The target is a PIN domain-containing protein from Halobacteria.

Target sequence: MVILDTQYLGALADQDEQARAKAGELRDSSAPLRVPTAVVWEAYTGVGNVASAEDADALRGLYERLVAARSPLDMTPEVARRAGELNGAHMRSDTRATLDGADSVVAAHGLLLNEAVLSNDSDFQDVDGLAVVTY

Starting minibinder sequence: MSRRERERAIDARLSAVLQEIVRRVDELEADPEASAEEVFLNMQTGIFYFFLLQRRLWRALRQ

The predicted pose of the binder on its target:
């Protein structure tokens, strides 16, 4: 199972050749694709940030269909504890990148599930024990 | 262009993109030959493309 972050999805939307090639590989492998609820939280920031109620309703409707098609990875208490500890440790580190926004939660999912995070963001490569797949 | 004009241009662009995503997702969901995984990936891609575009454009305006 491959955990997707927001940078990968943005590269797909921008038709990045490497991201599109990686999406084809994942489709062919039939690997399950999961999105953490922390990434959904960032997406719903977009719902609150649109100019019109009509567009907000349309965007909310798309996100509801996404969740109905495949349940996101929940931020359980165990995930939250691990993510919080990672975030705090990286904030104090002289050598490791900070895990901004949902990144600490994404990393915690990967560590606890023993699954790779798909990202070109080098910040994930600073996380000890996390498998990172680039594109 | 004034800041207010740039804000209106961003909103118009985002609205147009959003409506295209809705149209494409509706077409895929109605297509009997589209696999469930294909529909899901395209839906994810469109939705998060909109989110990241929205974030990118508004961050650029705020600088």
């Amino acid at each position: 199972m491959v955990i997707l972050d927001t940078q990968y999805l943005g590269a797909l939307a921008d038709q990045d050749e490497q991201a599109r090639a990686k999406a084809g590989e994942l489709r062919d492998s039939s690997a399950p694709l999961r999105v953490p609820t922390a990434v959904v939280w960032e997406a719903y920031t977009g719902v609150g940030n649109v100019a019109s109620a009509e567009d907000a309703d349309a965007l909310r409707g798309l996100y509801e269909r996404l969740v109905a098609a495949r349940s996101p990875l929940d931020m359980t208490p165990e995930v939250a504890r691990r993510a919080g500890e990672l975030n705090g440790a990286h904030m104090r580190s002289d050598t490791r990148a900070t895990l901004d926004g949902a990144d600490s939660v994404v990393a915690a999912h990967g560590l606890l599930l023993n699954e790779a995070v798909l990202s070109n963001d080098s910040d994930f490569q600073d996380v000890d024990g996390l498998a990172v797949v680039t594109y | 262009m004034s800041r207010r004009e740039r804000e209106r241009a961003i909103d118009a662009r985002l609205s147009a993109v959003l409506q295209e995503i809705v149209r494409r997702v509706d077409e895929l969901e109605a297509d009997p030959e589209a696999s469930a995984e294909e529909v899901f990936l395209n839906m994810q891609t469109g939705i998060f493309y909109f989110f990241l575009l929205q974030r990118r454009l508004w961050r650029a305006l705020r600088q």

Nothing here was tested at the bench, and all structures and binding outcomes are computed predictions.

The first round makes W58S in the binder's second helix, where the tryptophan only grazes target N49. Carrying W58S, the binder is predicted to bind about as well as the starting design, which remains the current lead. Serine also just brushes N49, while a salt bridge to target R27 appears and one to target D14 disappears. The large ring seems to contribute little in this pose.

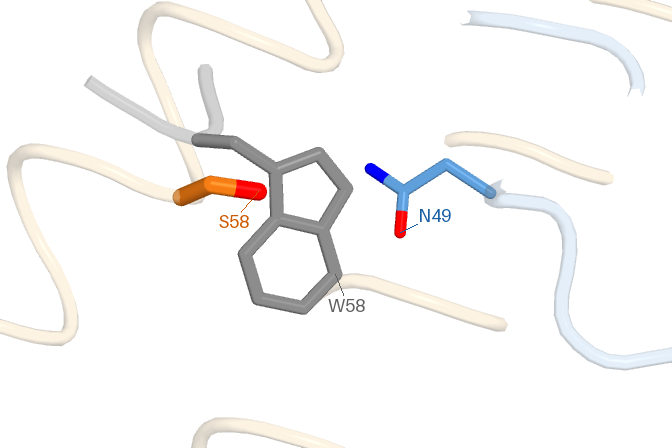
W58S beside target N49, with the old side chain in gray, the new one in orange and target residues in blue. These views use one predicted model apiece and draw its polar contacts as dashes; some don't hold up in repeat predictions, and the text doesn't count them.

Round 2 combines F48I+L52R in the second helix. F48 lies against target L9, V35, V39 and A43, and L52 against target T6 and G10. Predicted affinity increases, and the variant becomes the current lead. The pose shifts, leaving I48 without a steady partner and R52 at the fringe of target D103. Binder E37 now meets target R27, and binder E38 forms a salt bridge with target R20. The gain may come from this reseating, but neither substitution can be credited alone.

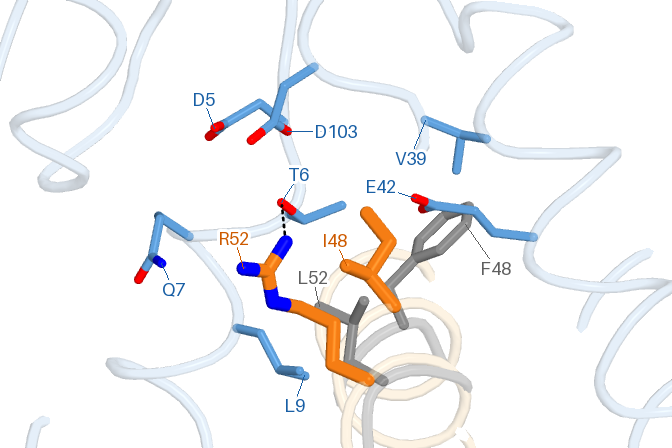
F48I+L52R near target T6, L9, V39 and D103, with the old binder laid onto the new pose.

Round 3 tests I48E, at a position that currently holds no lasting target contact. With I48E, the predicted affinity falls, and the substitution is dropped. The glutamate lightly touches target L118 and Y135. Binder R55 gains a salt bridge to target E42, but binder F40 and F51 lose packing against target V35 and T45. A charge is probably costly to bury near this largely nonpolar patch.

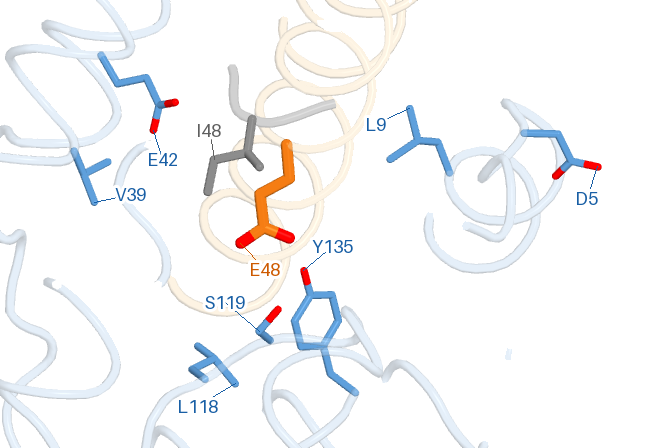
I48E among target L9, V39, E42, L118 and Y135.

Round 4 pairs L41M+Q54H in the second helix. L41 rests on target A23, while Q54 lies against target G46 and N49, hydrogen bonding to the G46 backbone and to N49. By the model's reckoning, the variant is a weaker binder than the current lead, which is retained. The complex cannot be placed with confidence, so contacts offer no explanation and neither substitution can be singled out.

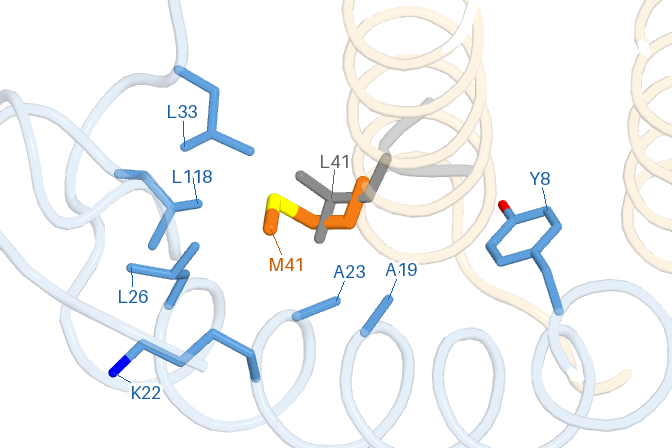
L41M with target A19, A23, L26 and L33.

Round 5 turns to the first helix with D11F+L18N. D11 touches target A51, and L18 sits against target D55 and L59. The predicted outcome, relative to the current lead, is a large loss, and both substitutions are discarded. No reliable binding arrangement emerges. Placing a polar amide beside L59 could remove a hydrophobic anchor, although the bulky ring at position 11 may also be responsible.

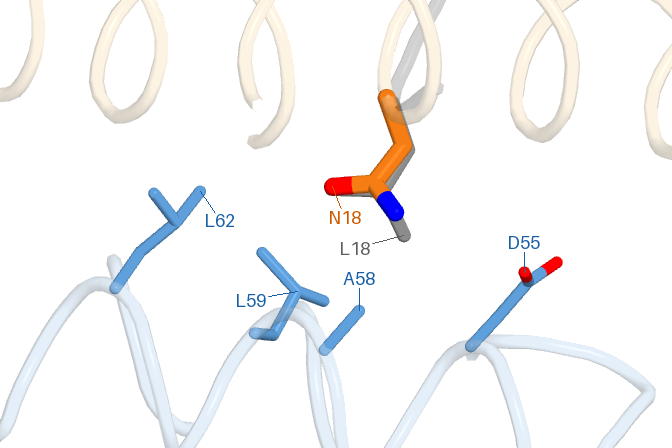
L18N near target D55, A58, L59 and L62, with the variant laid onto the earlier design's pose.

Round 6 introduces E37D+T45L in the second helix. E37 contacts target A23, R27 and L33, whereas binder T45 has no consistent partner. If these substitutions are made, the binder is expected to bind worse, so neither is kept. D37 forms a salt bridge with target R70, and L45 reaches target L9 and L12. However, binder E38 loses its bridge to target R20, and binder I47 trades target L66 for L59. The new contacts may not compensate for this rearrangement.

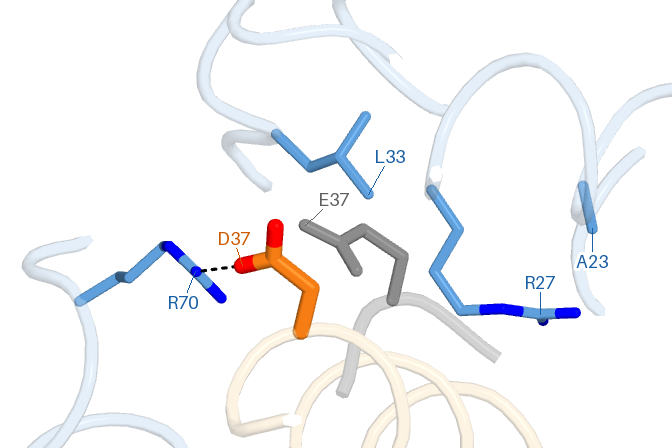
E37D with target A23, R27, L33 and R70.

Round 7 makes R24Q+L28Y in the first helix. R24 lies along target L12 and forms a salt bridge with target D16, while L28 has no stable contact. Carrying both, the binder is predicted to bind worse than the current lead, and the pair is set aside. Y28 leans on target R20 and hydrogen bonds to it, but Q24 only skims L12. The lost charge pair plausibly outweighs the tyrosine's contribution, though the two are not tested separately.

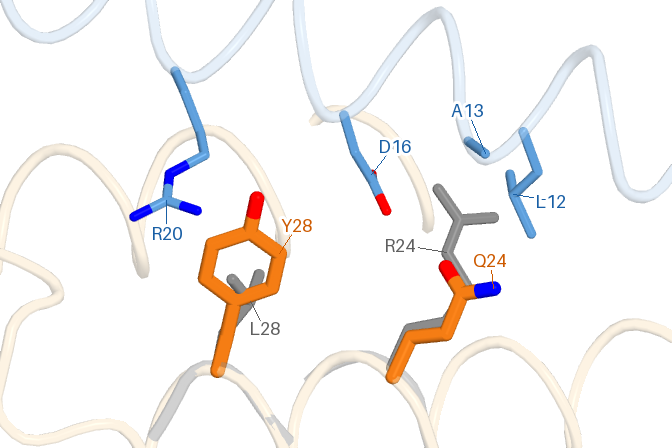
R24Q+L28Y beside target L12, A13, D16 and R20.

Round 8 tests M43I, where the second-helix methionine lies against target R65 and L66. Modelled affinity increases, making this variant the current lead. Isoleucine keeps both contacts and adds target L62, although binder Q54 loses its hydrogen bond to the target G46 backbone. A branched, less flexible hydrophobic side chain probably fits this leucine-rich helix face more snugly.

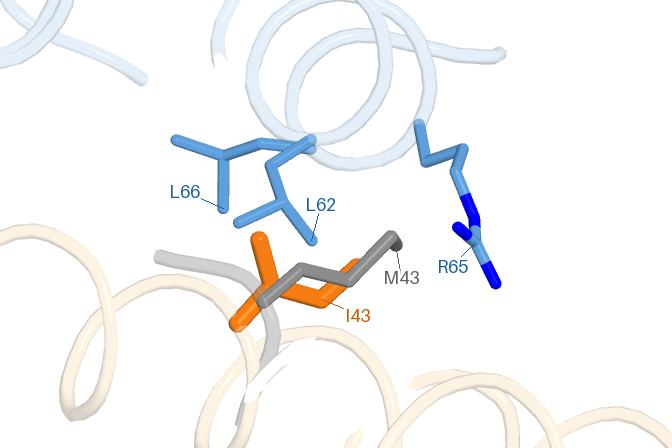
M43I against target L62, R65 and L66.

Round 9 makes Y49G in the second helix, where the tyrosine touches target Y8. With Y49G, the predicted affinity rises, and the substitution is carried forward. Glycine makes only marginal contact with target A13. Elsewhere, binder Q44 gains target L66 and binder I48 gains target V39, while binder R24 and L41 lose contacts with target L12 and A19. Glycine usually destabilizes helices, but removing the ring may let this one settle more closely against the target.

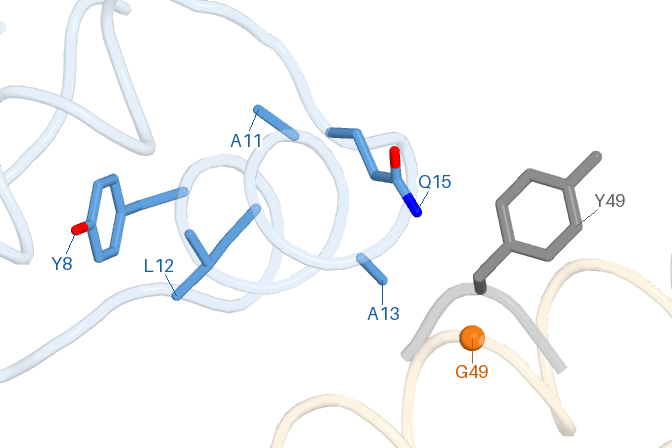
Y49G near target Y8, L12 and A13.

Round 10 examines I47V, at a second-helix position wedged against target A43 and L62. By the model's reckoning, the variant is a far weaker binder than the current lead, and isoleucine stays. Valine touches target L62 and Y63 but no longer A43. Binder I48 also loses target V39, and binder F51 loses target W41. Shortening the side chain by one carbon appears to loosen packing across the middle of the interface.

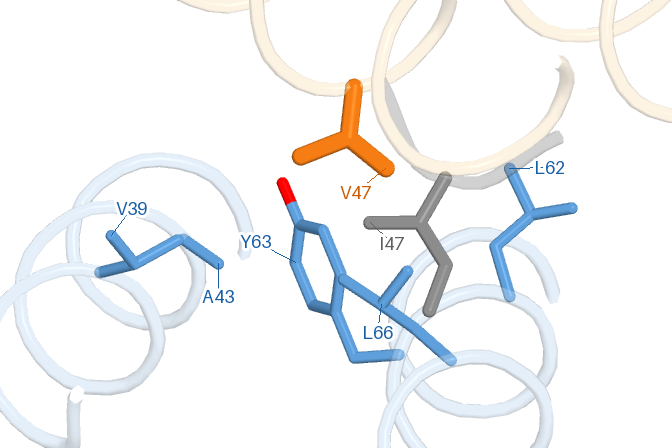
I47V among target V39, A43, L62, Y63 and L66.

Round 11 combines E38D+Q44A in the second helix. E38 is only just in reach of target R27, and Q44 lies against target V39 and L66. The predicted outcome is a gain, and the double variant becomes the current lead. D38 forms a salt bridge with R27, A44 contacts target L9, and binder V25 gains target R65. Both the charge pair and the removal of a polar amide from nonpolar surroundings could help, and this round cannot separate them.

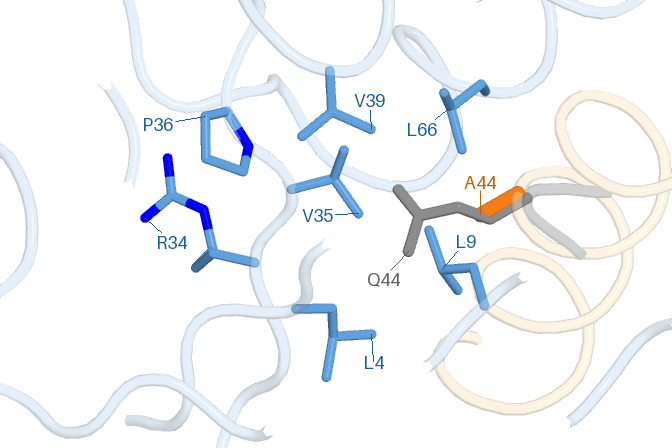
Q44A with target L9, V35, V39 and L66.

Round 12 tests E37D alone, with E37 now forming a salt bridge to target R70. If E37D is made, the binder is expected to bind about equally well, so the current lead is unchanged. Aspartate preserves the bridge, suggesting that either acidic side chain can serve this loop arginine.

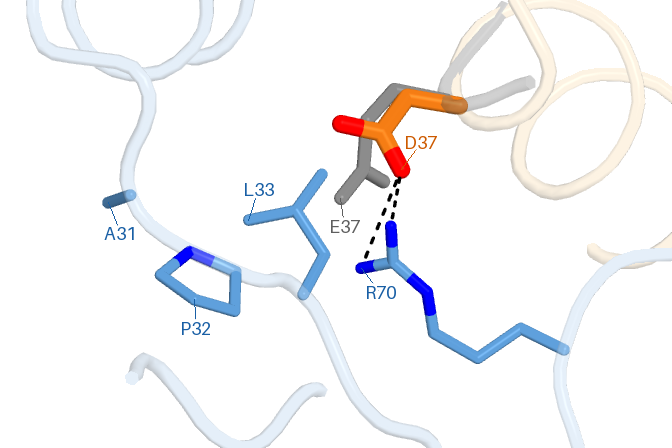
E37D beside target P32, L33 and R70.

Round 13 makes E37D+F50A. E37 pairs with target R70, and F50, in the second helix, covers target V50 and L59. Carrying both, the binder is predicted to bind worse than the current lead, and neither is adopted. D37 keeps the bridge, but A50 leaves V50 and L59 and merely brushes target V47. Because E37D alone is neutral in the same background, the loss points to F50A, probably through the hydrophobic surface it leaves uncovered.

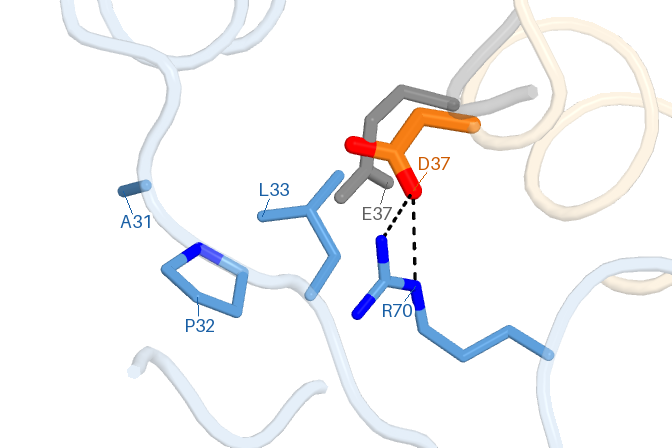
E37D with target A31, P32, L33 and R70.

Round 14 introduces Q54I. The glutamine lies against target G46 and N49 and hydrogen bonds to the G46 backbone. Computed affinity increases, and this variant takes over as the current lead. Isoleucine keeps contact with N49 without the hydrogen bond. Nearby packing reorganizes: binder I47 exchanges target L62 for A43, I48 gains target E42, and F51 exchanges target A43 for W41. The bond is evidently dispensable, and a nonpolar side chain may seat this end of the helix better.

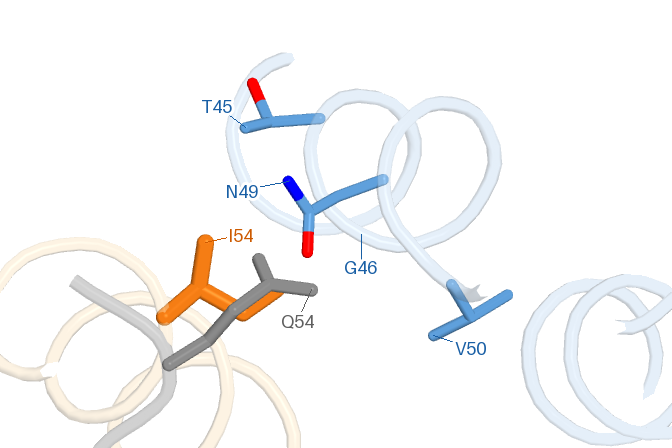
Q54I near target T45, G46, N49 and V50.

Round 15 pairs A44V+W58Q. A44 touches target L9, while W58 now rests on target N49 and hydrogen bonds to it. With this pair, the predicted affinity falls, and the current lead stands. V44 adds target V35, and Q58 keeps the hydrogen bond without the packing. Binder I48 loses target V39 and E42, and binder F40 loses target A69. Valine may prop the helix away from the target, though the missing tryptophan ring could also matter.

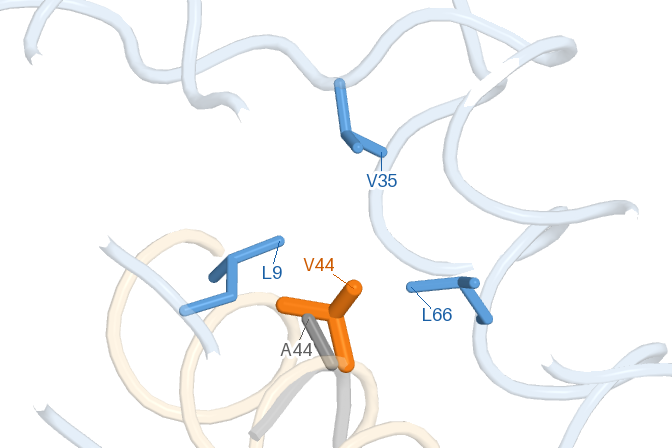
A44V against target L9, V35 and L66.

Round 16 tests D38E, where the aspartate forms a salt bridge with target R27. By the model's reckoning, the variant is about as good a binder as the current lead, and D38 is retained. Glutamate keeps the bridge and also lies along R27. This tolerance suggests that Q44A supplied the gain in round 11, although position 54 has changed since then.

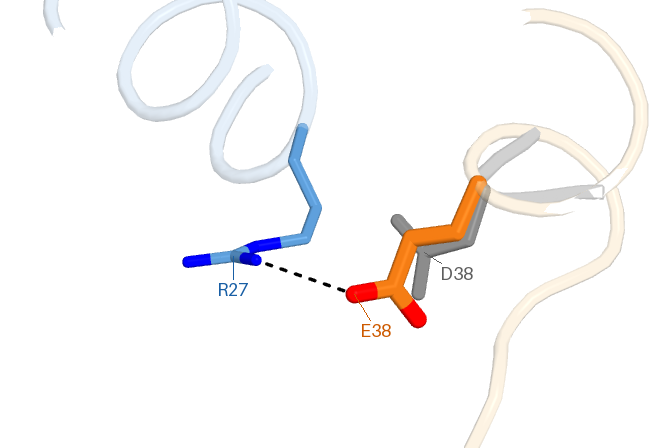
D38E beside target R27.

Round 17 makes A44W, replacing the alanine that touches target L9. The predicted outcome against the current lead is a large loss, and the substitution is rejected. Tryptophan contacts target L9, V35, V39, V40 and L66, but binder F40 loses target R34 and A69, and binder I43 loses target R65. The ring probably crowds a tight site and displaces its neighbors, consistent with the less favorable predictions for designs carrying glutamine or valine here.

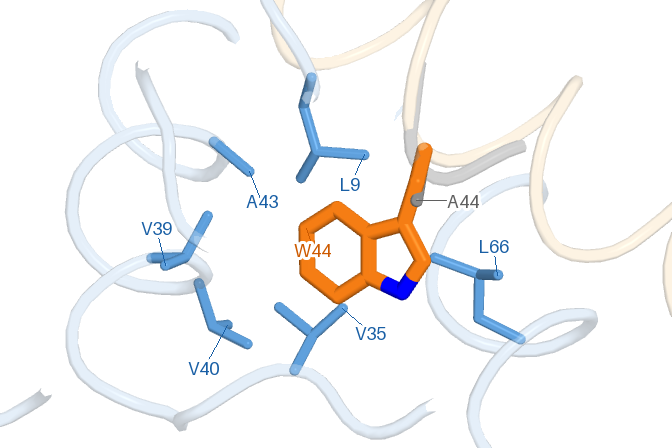
A44W among target L9, V35, V39, V40 and L66.

The best design overall comes from round 14 and carries E38D+M43I+Q44A+F48I+Y49G+L52R+Q54I. It is predicted to bind far better than the starting design, with a confidently modelled interface.

Final sequence: MSRRERERAIDARLSAVLQEIVRRVDELEADPEASAEDVFLNIATGIIGFFRLIRRLWRALRQ

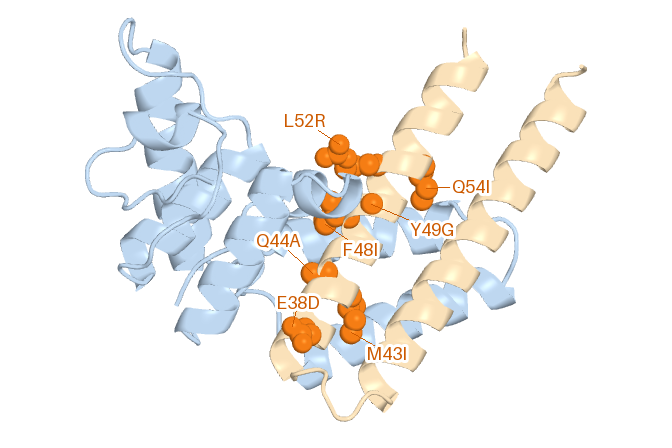
The final complex, with the target in pale blue, the binder in pale orange and the side chains that differ from the start as orange spheres.

The predictions favor a closely fitted hydrophobic face on the binder's second helix. F40 covers target L33 to V35, L66, A69 and R70, while I43 meets target R65 and L66, and I47 meets target A43. I48 sits against target T6, L9, V39 and E42, F50 against target V50 and L59, and F51 against target W41, E42 and T45. Isoleucine is preferred to methionine at 43, valine at 47 and glutamine at 54, beside target N49. Small residues suit positions 44 and 49, apparently by making room for their neighbors. The first helix adds nonpolar contacts from L18, V22 and V25 along target L59 and L62.

Complementary charges surround this core. Binder D26 and E29 pair with target R65, and binder R52 pairs with target D14, though none is tested alone. Positions 37 and 38 accept either aspartate or glutamate opposite target R70 and R27. The predictions argue against bulk at 44, a negative charge at 48, smaller side chains at 47 or 50 and, less certainly, a polar residue at 18. Added contacts at one position are a poor guide when they come at the expense of packing around it.